The target is NAD(+) diphosphatase from Corynebacterium argentoratense, or possibly one domain of it. Its binding site combines loops, strands and a short helical stretch, and presents both charged and nonpolar side chains. All structures and outcomes described here come from modelling, and none was measured in an experiment.

Target sequence: MDADPQETYPRIDPAIIVAVRNKDTLLMARNAQRPGFFSLIAGYVSVEETIEDTVARELMEETGLRCHNVQYWGSQPWRNNTLMLGFFADSDGVVVGEPDGELEEIRWMTRHDIEALGKEQLPNPASIARRMINEWIHDQPRRP

Starting minibinder (63 residues): QSKKERAKEIRALSAKIDKNIDKLTDAQQLELDGVHNYAGMDGPLAASKEFLAEIKRFYKLVQ

The predicted pose of the binder on its target:
Amino acid sequence: MDADPQETYPRIDPAIIVAVRNKDTLLMARNAQRPGFFSLIAGYVSVEETIEDTVARELMEETGLRCHNVQYWGSQPWRNNTLMLGFFADSDGVVVGEPDGELEEIRWMTRHDIEALGKEQLPNPASIARRMINEWIHDQPRRP
Amino acid sequence: QSKKERAKEIRALSAKIDKNIDKLTDAQQLELDGVHNYAGMDGPLAASKEFLAEIKRFYKLVQ
């Protein structure tokens, strides 16, 4: 019976990305290091944190908002052994904490607001962020 | 170059890249989004030399 003396296992660095809803709006964020570009809230999972805890922590740290109804949507692997995990969540929109200053701007955007953004202001259509945004945009009942 | 100076350079180059986003292929645009999602978040890679190097690479692609 042979042992495998040099077996190694990859380390996976998880991060979350969350689309936060409030009524007919979606929380959009502009990163300080990419001016004019709006995406979703994202952050790395910390040691001994559940993924759900990470979603709540990153949202509170970056925006001062609480969330509920956190639901896994999907994932996107990235180079260097990283994995982005996508979630939807809801918020009442009440700021109860002090943002940490990572984001240049946050905005609650309607579907019309998002559709008015130029292509250079939004993630590529194949990215997890854009796919989640588009999922939300098209998640409305047709009006008769 | 200090962290503060790197952050300023990353912001300036990122704006120029985004104004020329159509010069990137779809695969390159997806890669750029990932660079910002993983290296641009507040954390160990924020404003790092590695992040700036990635941004400079994309800047060359849009010139």

The binder met the site mainly through the first two of its three helices. Each trial was compared with the reference, the best design up to that point, which was initially the starting sequence.

Trial 1 tested I21N/L32E. Binder Ile21, in helix 1, lay against target Lys119 and Glu120, while binder Leu32, in helix 2, rested on target Arg34. Predicted binding was much weaker, and the variant could not be placed reliably. Both replacements put polar groups where hydrocarbon had met long target side chains, but their effects could not be separated.

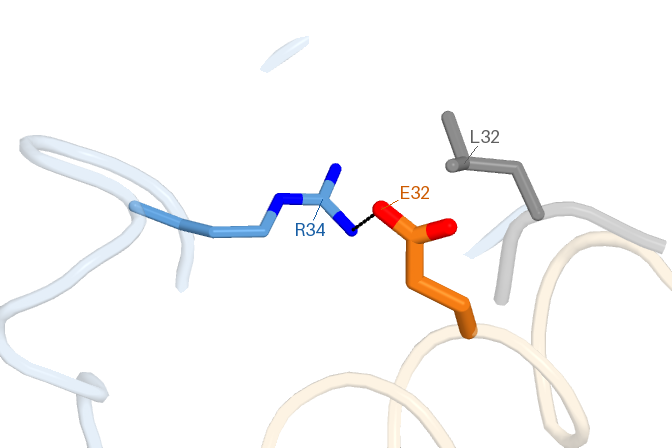
L32E beside target Arg34, with the old side chain in gray, the new one in orange and target residues in blue. Dashes in these pictures mark polar contacts in a single prediction; the text follows the consensus of the predictions, so the two can differ.

In trial 2, D18K replaced a helix 1 aspartate that lay against target Arg34 and formed a salt bridge with it. By the model, the variant was far less likely to bind, and its position was uncertain. Reversing the charge presumably turned attraction to the arginine into repulsion.

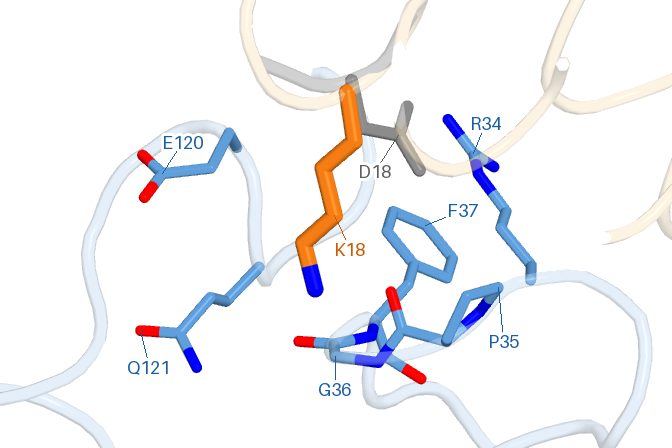
D18K, overlaid on the earlier design's pose, near target Arg34, Phe37 and Glu120.

Trial 3 introduced D26S/E54Q. Binder Asp26, in helix 2, only grazed target Asn124, whereas Glu54, in helix 3, formed a salt bridge with target Arg79. Predicted binding was essentially unchanged, and the reference was retained. Ser26 remained marginal and Gln54 made no consistent contact. The lost bridge appeared dispensable, perhaps because binder Glu31 also paired with that arginine.

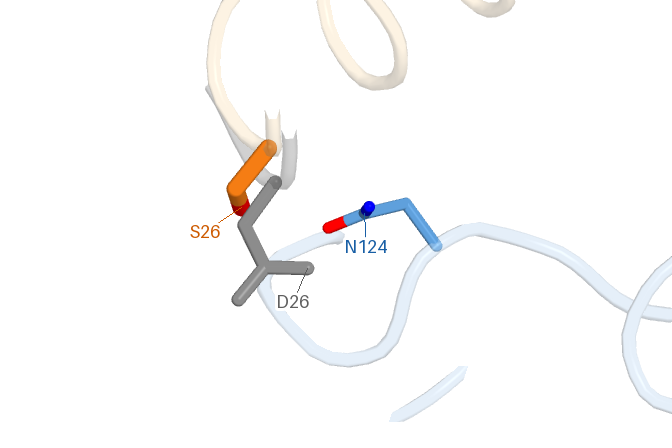
D26S next to target Asn124.

Trial 4 made the single replacement I21T, at the binder residue lying against target Lys119 and Glu120. The model gave weaker binding and no dependable placement. Threonine keeps the branching of isoleucine but is shorter and more polar, so it probably covered the hydrocarbon stems of those residues less well.

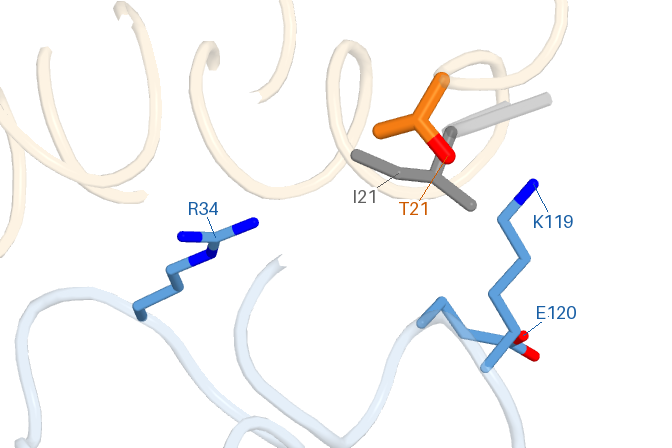
I21T with target Arg34, Lys119 and Glu120.

N37M, in trial 5, altered a helix 2 asparagine that had only a faint contact with target Met84. Predicted binding was stronger, and the variant became the reference. Met37 reached target Trp78, and binder Leu30 gained contacts with target Asn124 and Ala126, although binder Tyr38 left Trp78 and binder Asp33 left target Pro123. A flexible, nonpolar side chain probably suited this largely hydrophobic patch better than a short amide.

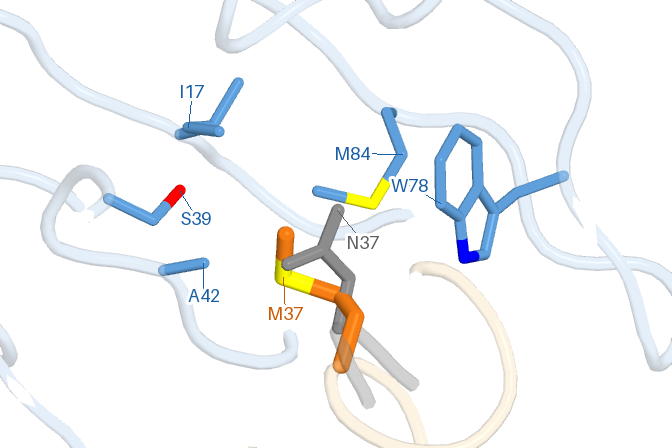
N37M among target Ile17, Ser39, Ala42, Trp78 and Met84.

Trial 6 examined I21Y, again where the binder's isoleucine met target Lys119 and Glu120. This variant was less likely to bind, by the model. Tyr21 kept both contacts and binder Asp33 gained one with target Phe37, but the salt bridge from binder Asp22 to target Lys119 disappeared. The bulky ring may have disturbed that neighboring pair.

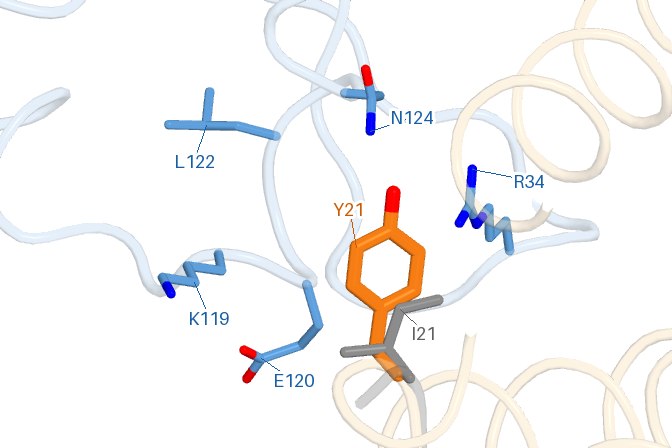
I21Y near target Lys119, Glu120, Leu122 and Asn124.

Trial 7 combined A15L/Q29K. Binder Ala15, in helix 1, was at the edge of contact with target Pro35, and Gln29, in helix 2, lay against target Asn124. Predicted binding weakened sharply. Leu15 made fuller contact with the proline, but Lys29 scarcely reached the asparagine and binder Ile21 lost touch with target Lys119. Either crowding at position 15 or loss of the amide at position 29 could have been responsible.

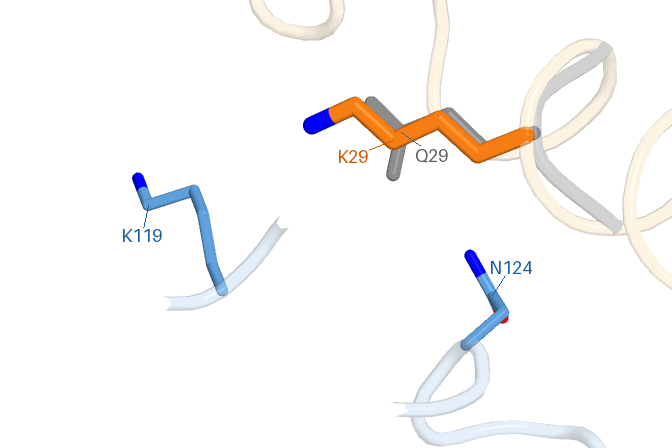
Q29K with target Lys119 and Asn124.

Trial 8 paired two helix 2 replacements, E31D/M41Y. Binder Glu31 formed a salt bridge with target Arg79, and binder Met41 nestled among target Ala15, Ala42, Gly43, Tyr44 and Met84. The computed result was weaker binding. Asp31 preserved the bridge, whereas Tyr41 touched only Ala42, and binder Leu30 lost its contacts with target Asn124 and Ala126. The tyrosine was the likelier cause, since a rigid ring cannot follow an irregular surface as methionine can.

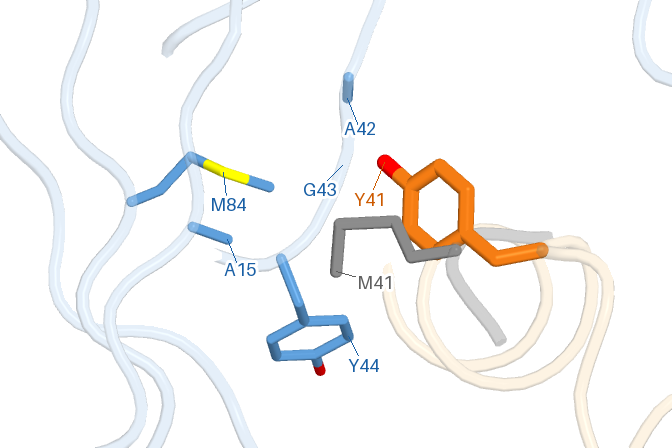
M41Y beside target Ala15, Ala42, Gly43, Tyr44 and Met84.

In trial 9, R11K/E31D changed a helix 1 arginine resting on target Pro35 and the glutamate paired with target Arg79. The model judged this variant more likely to bind, and both replacements were carried forward. Lys11 and Asp31 kept the same partners, and binder Val35 gained contact with target Arg79. These modest differences did not clearly explain the gain or assign it to either replacement. The tolerance of Asp31 here did, however, point further to Tyr41 as the liability in trial 8.

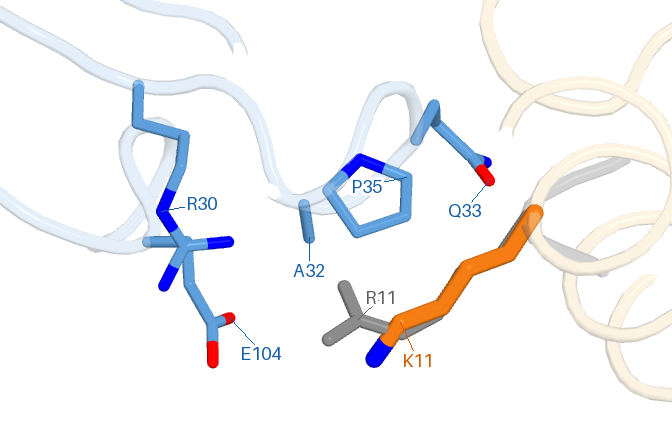
R11K near target Ala32, Gln33, Pro35 and Glu104.

Trial 10 applied H36D/Y38L to helix 2, where binder His36 leaned on target Arg34 and binder Tyr38 on target Tyr44 and Asn80. Binding was predicted to be much weaker, with no well-defined complex. Aspartate could in principle attract the arginine, but it lacks histidine's flat ring, and leucine offers no polar group to the asparagine. Either loss may have mattered.

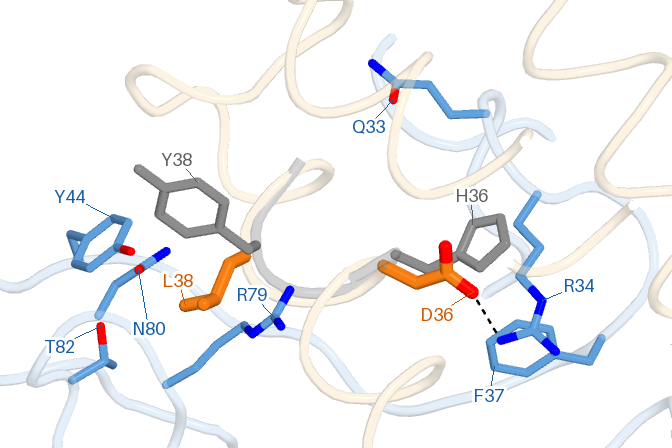
H36D/Y38L with target Arg34, Tyr44, Arg79 and Asn80.

Trial 11 tested K11Y/A15M in helix 1. Binder Lys11 contacted target Pro35, which binder Ala15 only brushed. The modelled likelihood of binding fell steeply, and the binder's location became uncertain. Two bulkier side chains may have crowded the proline's loop, although neither was tested alone.

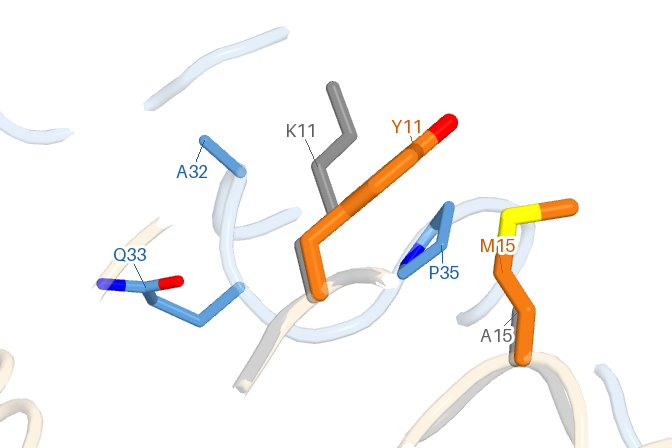
K11Y/A15M, superimposed on the earlier design's pose, beside target Ala32, Gln33 and Pro35.

Trial 12 introduced M37R. In the model of the current reference, this binder methionine made only light contact with target Ile17, Ser39 and Ala42. Predicted binding was far weaker. Arg37 nevertheless hydrogen-bonded to target Ser39 and lay against target Trp78 and Met84. Placing a charge in mostly nonpolar surroundings probably cost more than these contacts returned, consistent with the earlier preference for methionine over asparagine.

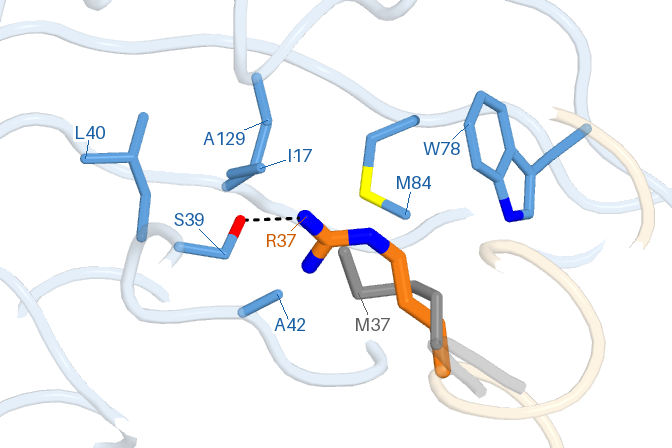
M37R among target Ile17, Ser39, Ala42, Trp78 and Met84.

A15I/Q29Y followed in trial 13. Binder Ala15 just reached target Pro35, and binder Gln29 both lay against target Asn124 and hydrogen-bonded to it. By the model, binding became much less likely, and no trustworthy arrangement emerged. As in trial 7, enlargement at position 15 coincided with loss of the glutamine, so steric crowding and a missing polar contact both remained possible explanations.

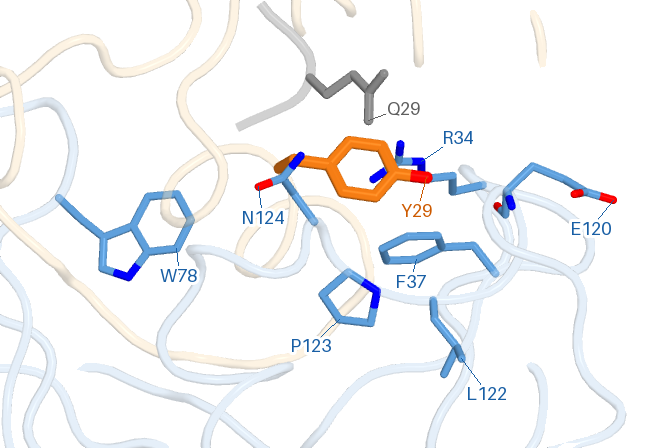
Q29Y, placed on the earlier design's pose, near target Glu120, Pro123 and Asn124.

Trial 14 made the replacements Y38E/A47G. Binder Tyr38 rested against target Tyr44 and Asn80, and binder Ala47, in a loop, had slight contact with target Gln33. Stronger binding was predicted, and this variant took over as the reference. Glu38 formed a salt bridge with target Arg79 and a hydrogen bond with Asn80, while Gly47 had no persistent partner. Binder Val35 and Glu54 lost their contacts with Arg79, and binder Asp42 came close to the like-charged target Glu102. The new polar pairings plausibly outweighed these costs, though a contribution from the glycine could not be excluded.

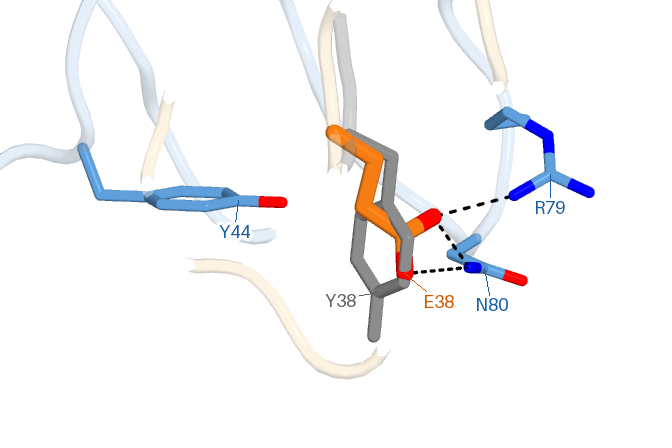
Y38E with target Tyr44, Arg79 and Asn80.

Trial 15 combined I21Y/F51M. Binder Ile21 still lay against target Lys119 and Glu120, and Phe51, in helix 3, skimmed target Gln33. Predicted binding dropped substantially. Tyr21 contacted only Glu120, and Met51 remained peripheral. Binder Asp26 and Leu30 gained contacts with target Asn124, but the bridge from binder Asp22 to target Lys119 was lost, as in trial 6. This recurrence implicated the tyrosine, although F51M may have added to the effect.

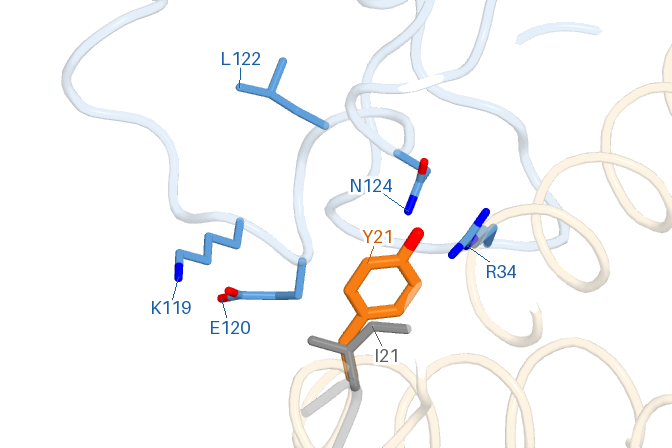
I21Y beside target Arg34, Lys119, Glu120 and Asn124.

In trial 16, G43P replaced a binder loop glycine that made glancing contact with target Tyr44. The predicted likelihood of binding stayed about level, and the replacement was not kept. Pro43 lightly touched target Glu102, binder Asp42 was no longer close to that acid, and binder Glu54 regained its bridge to target Arg79. The loop apparently tolerated a more rigid residue without a net benefit.

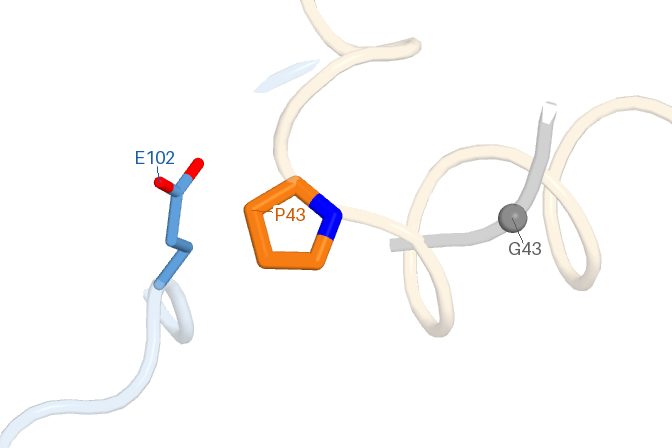
G43P near target Glu102, with the previous binder overlaid on the new pose.

Trial 17 tested D22T/L32Q. Binder Asp22 formed the salt bridge with target Lys119, and binder Leu32 lay along target Arg34. The model indicated much weaker binding and could not settle on a placement. Threonine cannot form a salt bridge and glutamine is more polar than leucine, so either replacement could have removed a useful interaction.

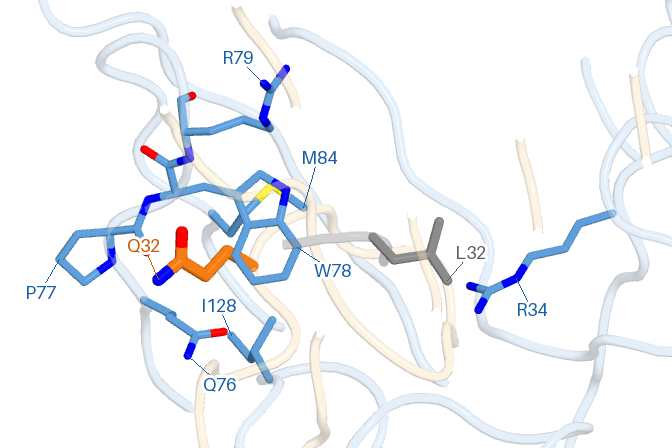
L32Q, mapped onto the earlier design's pose, with target Arg34, Trp78 and Arg79.

The best design overall was that of trial 14, carrying R11K/E31D/N37M/Y38E/A47G. Its predicted binding was much stronger than that of the starting design, and its interface was modelled with confidence.

Final sequence: QSKKERAKEIKALSAKIDKNIDKLTDAQQLDLDGVHMEAGMDGPLAGSKEFLAEIKRFYKLVQ

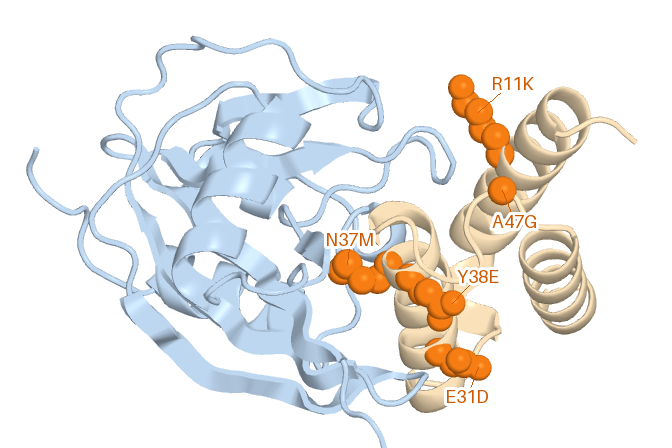
The final complex, with the target in pale blue, the binder in pale orange and side chains that differ from the start as orange spheres.

Overall, the predictions favored acidic binder residues facing the target's basic ones: Asp18 and Asp33 at Arg34, Asp22 at Lys119, and Asp31 and Glu38 at Arg79. They also favored flexible, nonpolar methionines at binder position 37, near target Trp78, and position 41, over target Ala42 to Tyr44, with isoleucine at position 21 against target Lys119 and Glu120. Binder Leu32 and His36 along target Arg34, Gln29 at target Asn124 and a small residue at position 15 appeared worth keeping, though that evidence came only from paired replacements. Binder positions 26, 43 and 54 seemed more permissive. The predictions argued against positive charge at binder positions 18 and 37, small polar residues or tyrosine at 21, and probably a bulky ring at 41.